The target is bacterial holo-[acyl-carrier-protein] synthase.

Target sequence: MLHITGRVRGVGTDIVALQRIAEVCERHPRFPHRILTDAEYAYCQQGKKSFLQHLAGRFAAKEAIIKALGHKVPWRDMEILNHPSGQPYVNLTGEAAERAQGGKIHVSIAHEPTFAIAVAIWEGE

Starting nanobody sequence: EVQLVESGGGLVQPGGSLRLSCAASGFNIENYLMSWVRQAPGKGLEWIGRIFNAELIKYNPSLKSLVTISRDNSKNTLYLQMNSLRAEDTATYYCATLIFTPSAPGMYYWGQGTTVTVSS

Modelled complex:
Amino acid sequence: MLHITGRVRGVGTDIVALQRIAEVCERHPRFPHRILTDAEYAYCQQGKKSFLQHLAGRFAAKEAIIKALGHKVPWRDMEILNHPSGQPYVNLTGEAAERAQGGKIHVSIAHEPTFAIAVAIWEGE
Amino acid sequence: EVQLVESGGGLVQPGGSLRLSCAASGFNIENYLMSWVRQAPGKGLEWIGRIFNAELIKYNPSLKSLVTISRDNSKNTLYLQMNSLRAEDTATYYCATLIFTPSAPGMYYWGQGTTVTVSS
């Protein structure tokens, strides 16, 4: 359940075509490891959705986080995992954590057969 | 074990049609990009197209009007329908897939191919 008690500092959204992600993966086989942490990679292989759909969703979510923060940060500084309920949550490290200034990032991800969309909300302390 | 086995090749007359099959095992094709590639004798590889799902199919523009890629997820099988075949379509036809593993970049897995000969 989304629970915001602090000030909203930023909002970001992104939409990603699965075909674009497929093409990047075909040209750059290491692309998923550049985007995903090891824990995210393991999660993307275990779910009912395809690896490509999970990857596209995480890519869209991380782009949305960057827009919400207003600064480009390393992909692997953002880790998106799931509660047992399936609801996503975000762990920030390194530069991403510094840019969040002690605040929280909330994300929501949706999928269709041909694209993924994500929203990110940056909540201040 | 990942395995791809093509079948349905053979001798066909010019103007004819043929449907090739690629039976997959060791993974579910609905979760991965599946491709068809061909190689004419003495020539390089030519990409035919790829499918991820019914709404995400891409073809080589030069072959688009001649081929149709489809799949049957319940049979874990990929298909290539070819029409109006000509002598230049004589080739070995391969299916391939890009599979990601936890410890390595994605790897392509290839079938052994099925040979199509278009000749009178």

Every structure and every verdict on binding here is computed, not measured.

## Step 1: Positions 50 and 52

We swap R to H at position 50 and F to L at position 52, numbering each chain sequentially; predicted binding is greatly diminished. In the template, our best design so far, CDR2's R50 forms salt bridges with target E23 and E26, while F52 rests against target S50, L52 and Q53. The variant cannot be placed reliably. Mostly neutral histidine may suit those acids poorly, though we cannot separate the swaps.

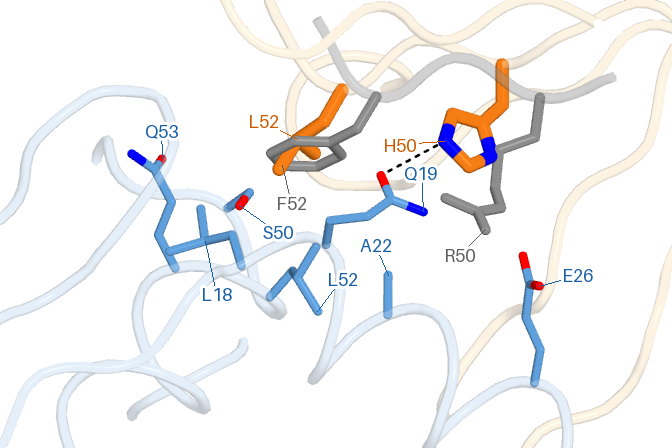
R to H at position 50 and F to L at position 52, with old side chains gray, new ones orange, and target residues including E26, L52 and Q53 blue. Throughout, dashed lines are the polar contacts of just the one model drawn; only those that persist from model to model count as bonds in the text.

## Step 2: Positions 98 and 104

What L to D at position 98 and A to I at position 104 produce is much weaker predicted binding. In CDR3, L98 lies against target C25, and A104 grazes target H33 and Y41. No dependable pose emerges, but burying a charge where leucine sat is plausibly costly.

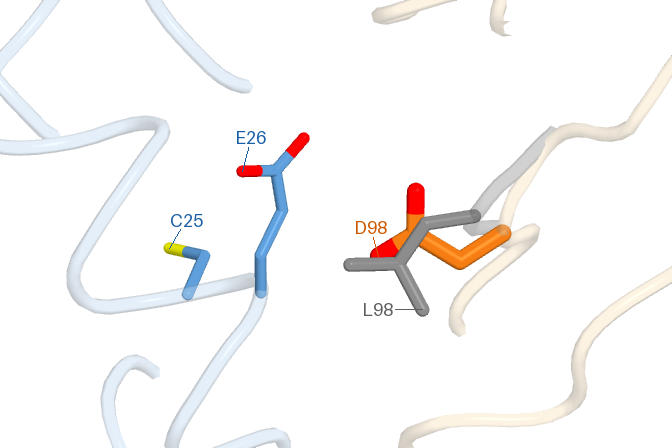
L to D at position 98, overlaid on the template's pose beside target C25 and E26.

## Step 3: Positions 98 and 105

Judged against the template, L to F at position 98 with P to S at position 105 confers sharply diminished modelled binding. The template's L98 meets target C25, and its P105 meets target P29 and R30. The new arrangement is uncertain: phenylalanine might crowd its neighbours, or serine might loosen the loop.

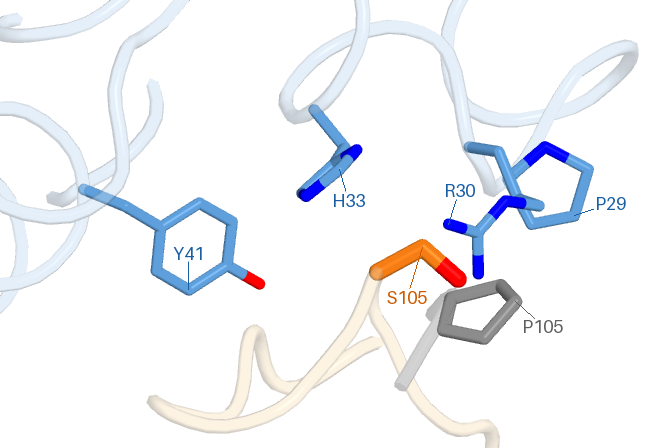
P to S at position 105, with target P29 and R30.

## Step 4: Positions 98 and 101

We swap L to I at position 98 and T to V at position 101; predicted binding is diminished. Binder T101 hydrogen-bonds to target Y41 through its backbone, which valine could also do. Leucine's particular shape beside target C25 may therefore matter, although we have no trustworthy pose to check.

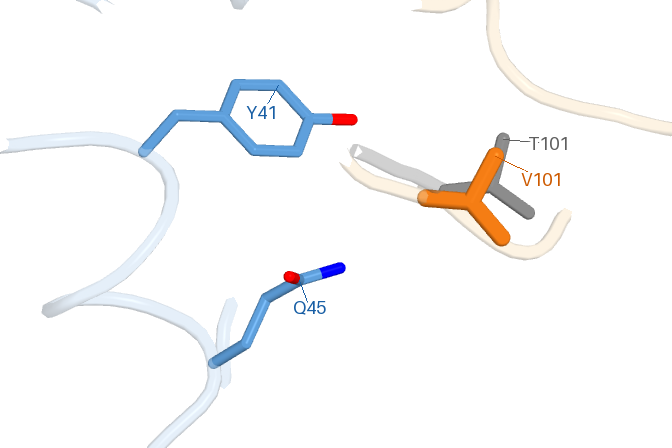
T to V at position 101, with target Y41 and Q45.

## Step 5: Positions 31 and 100

What N to A at position 31 and F to V at position 100 produce is far weaker computed binding. CDR1's N31 touches target S50. CDR3's F100 nestles among target C25, P32, Y41 and F51, its backbone bonding to target Q45. The variant's placement is unresolved, but valine probably underfills that pocket.

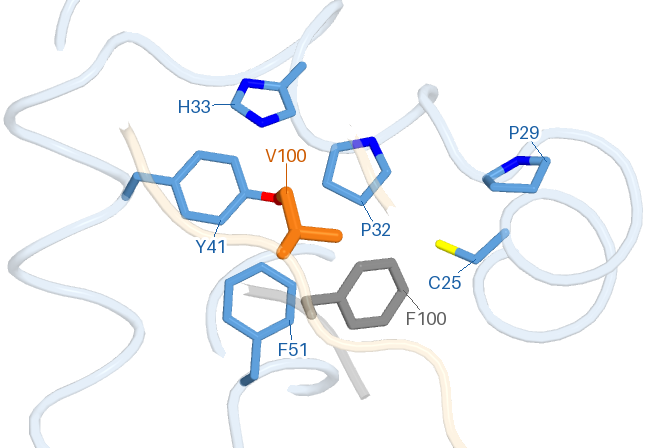
F to V at position 100, with target C25, P32, Y41 and F51.

## Step 6: Position 100

Against the template, F to L at position 100 alone confers greatly diminished predicted binding. No convincing pose remains, and this time a single swap is responsible. Leucine is still hydrophobic, so the pocket around target P32 and F51 appears to prefer a broad aromatic ring.

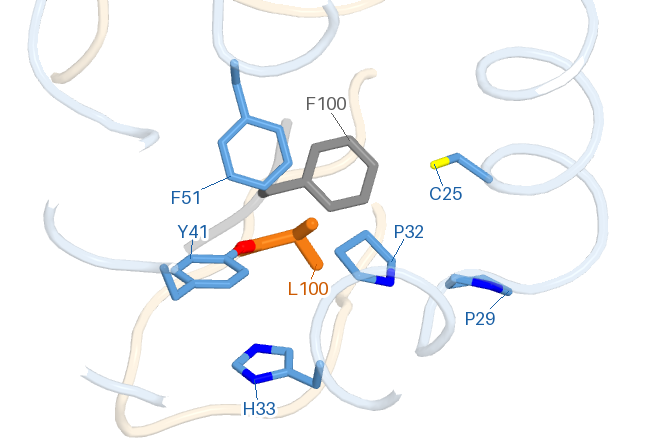
F to L at position 100, with target C25, P32, Y41 and F51.

## Step 7: Positions 55 and 56

We swap E to N at position 55 and L to S at position 56; modelled binding falls steeply. In CDR2, E55 skims target P113 and T114, while L56 covers target L18, Q19 and T114. Serine may be too small for that patch, but with paired swaps and no reliable structure, the cause stays open.

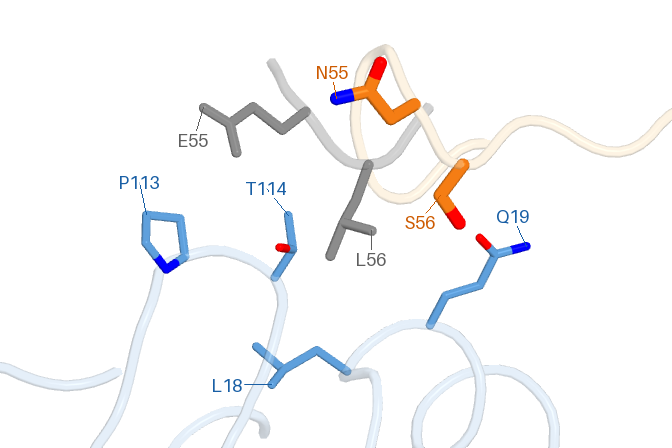
E to N at position 55 and L to S at position 56, with target L18, Q19, P113 and T114.

## Step 8: Positions 99 and 106

What I to R at position 99 and G to S at position 106 produce is essentially unaltered predicted binding. Neither residue at binder position 99 engages the target steadily. Serine keeps glycine's backbone bond to target P29 and adds packing and a side-chain hydrogen bond there. Contacts also appear elsewhere, yet bring no clear gain, so we keep the template.

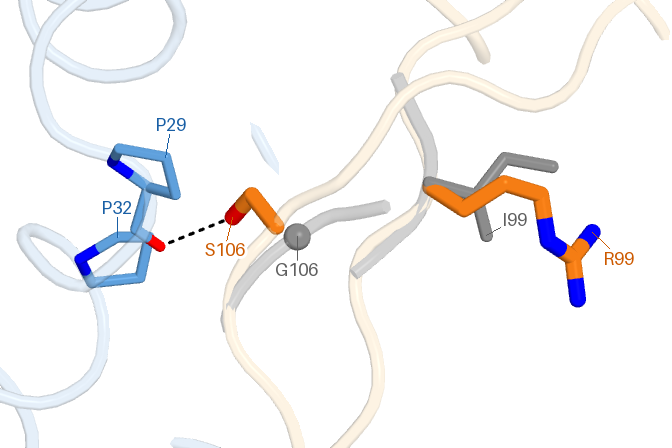
I to R at position 99 and G to S at position 106, with target P29 and P32.

## Step 9: Positions 50 and 56

Judged against the template, R to K at position 50 with L to N at position 56 confers little change in predicted binding. Lysine keeps the salt bridge to target E26 but not E23, and asparagine touches only target Q19. Binder N53 loses its bond to target P113, while binder Y108 gains one to target E26, perhaps compensating. Positive charge near E26 may be what counts. The template stays.

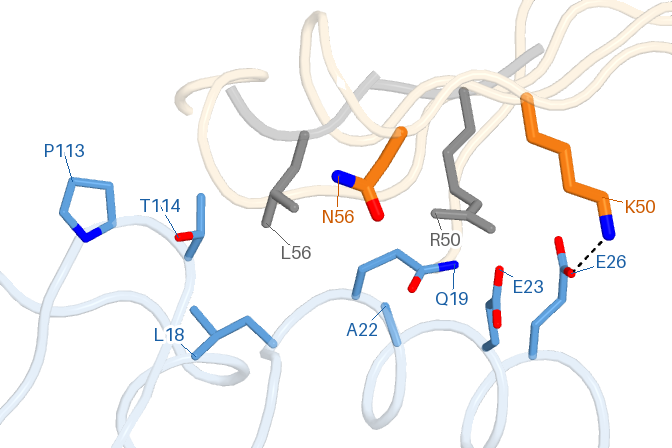
R to K at position 50 and L to N at position 56, with target Q19, E23 and E26.

## Step 10: Position 31

We swap N to L at position 31; predicted binding is enhanced, and this becomes the template. Both side chains lean on S50 in a target loop, so the contacts do not explain the gain. Leucine may simply be cheaper to remove from water than a polar amide.

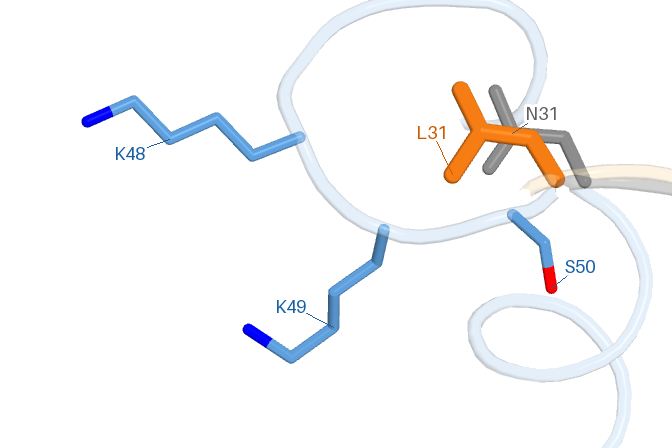
N to L at position 31, with target K48, K49 and S50.

## Step 11: Positions 55 and 101

What E to A at position 55 and T to P at position 101 produce is tighter modelled binding, and we carry both forward. Alanine gives up glutamate's contact with target P113 and only brushes T114. Proline preserves the backbone bond to target Y41. Meanwhile, binder F100 reaches target L52, and binder A104 gains a backbone bond to target H33. Proline may brace CDR3 in a useful shape, though either swap could be responsible.

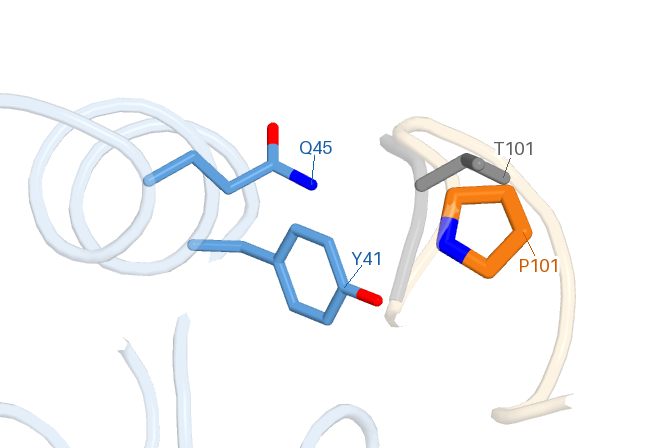
T to P at position 101, with target Y41 and Q45.

## Step 12: Position 33

Compared with the template, L to F at position 33 confers diminished predicted binding. This CDR1 leucine sits against target A22 and L52. The ring keeps both and reaches target L18, but binder F52 loses its hold on target L52. Extra bulk seems to disturb a neighbour's fit.

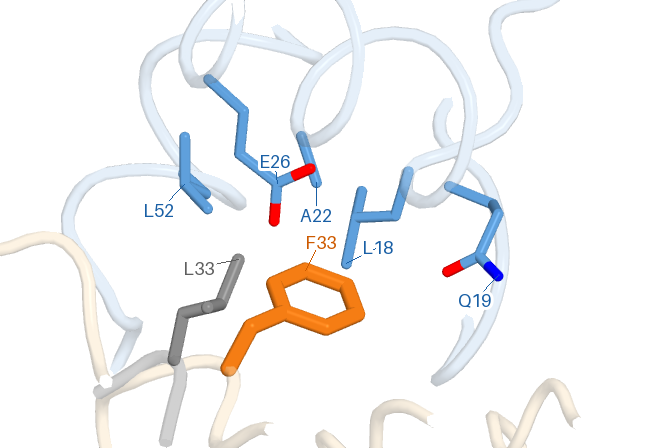
L to F at position 33, with target L18, A22 and L52.

## Step 13: Position 105

We swap P to L at position 105; computed binding is diminished. Leucine still meets target P29 and R30, but the backbone bond between binder G106 and target P29 disappears. Proline probably shapes the turn that presents that backbone.

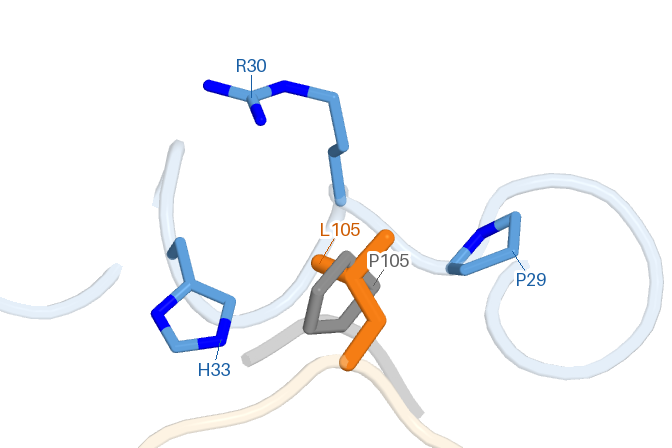
P to L at position 105, with target P29, R30 and H33.

## Step 14: Positions 31 and 100

What L to G at position 31 and F to W at position 100 produce is weaker predicted binding. Glycine largely surrenders leucine's contact with target K49 and S50. Tryptophan occupies the pocket and bonds to the backbone of target P29, yet binder P105 slips off that residue, and binder R50 loses its bridge to target E23. Lost packing, an oversized ring, or both could be at fault.

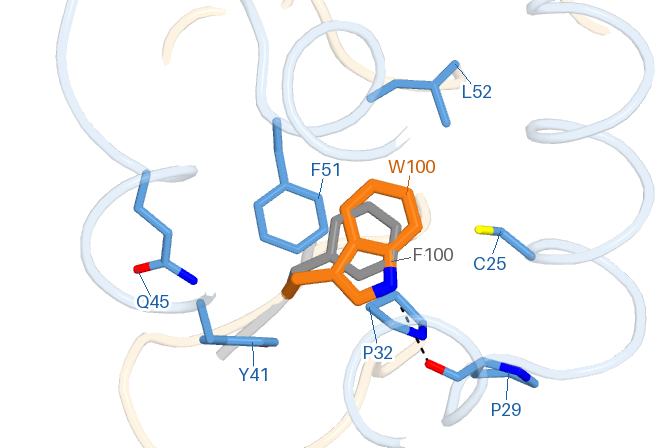
F to W at position 100, with target C25, P29, P32, Y41 and F51.

## Step 15: Positions 52 and 104

Judged against the template, F to L at position 52 with A to K at position 104 confers improved predicted binding, and we keep both. Binder position 52 trades target L18, S50, L52 and Q53 for A22. Binder K104 retains the backbone bond to target H33 and adds one to Y41, with no salt bridge involved. Neither swap earns sole credit, but leucine's acceptance here casts suspicion on the histidine in step 1.

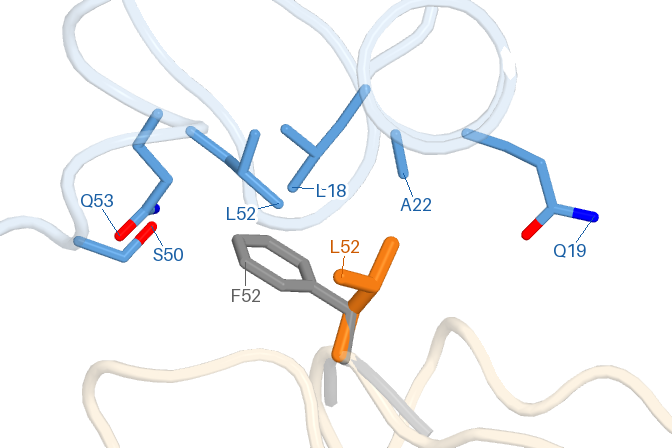
F to L at position 52, with target L18, A22, S50, L52 and Q53.

## What the predictions favor

Step 15 gives our best design, carrying L31, L52, A55, P101 and K104. It is predicted to bind far better than the start, with moderate confidence in its interface.

Final sequence: EVQLVESGGGLVQPGGSLRLSCAASGFNIELYLMSWVRQAPGKGLEWIGRILNAALIKYNPSLKSLVTISRDNSKNTLYLQMNSLRAEDTATYYCATLIFPPSKPGMYYWGQGTTVTVSS

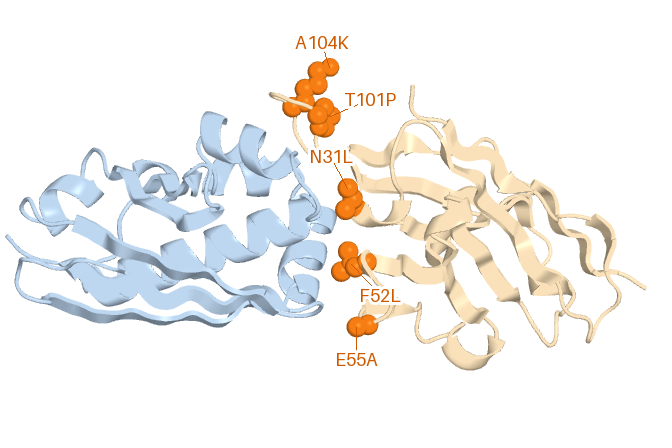
The final complex, with the target pale blue, the binder pale orange, and side chains that differ from the start as orange spheres.

The predictions favor a CDR3 built around phenylalanine at position 100, in the pocket of target C25, P32, F51 and L52. Prolines at binder positions 101 and 105 appear to support backbone bonds to target Y41, H33 and P29. Leucine looks safest at position 98, though its replacements all come paired with other swaps.

Elsewhere on the binder, they favor leucines at positions 31 and 33 and a positive side chain at 50, facing target E26. Leucine serves at 52 alongside lysine at 104, and 56 takes leucine or, alongside lysine at 50, asparagine. Binder N53 bonds to target P113 and binder K58 pairs with target E23, but neither is varied.

They argue against smaller aliphatic residues at binder position 100, an aromatic ring at 33, losing proline at 105 and, more tentatively, losing the charge at 50. Added contacts alone do not ensure better predicted binding, so we should ask what each swap costs its neighbours.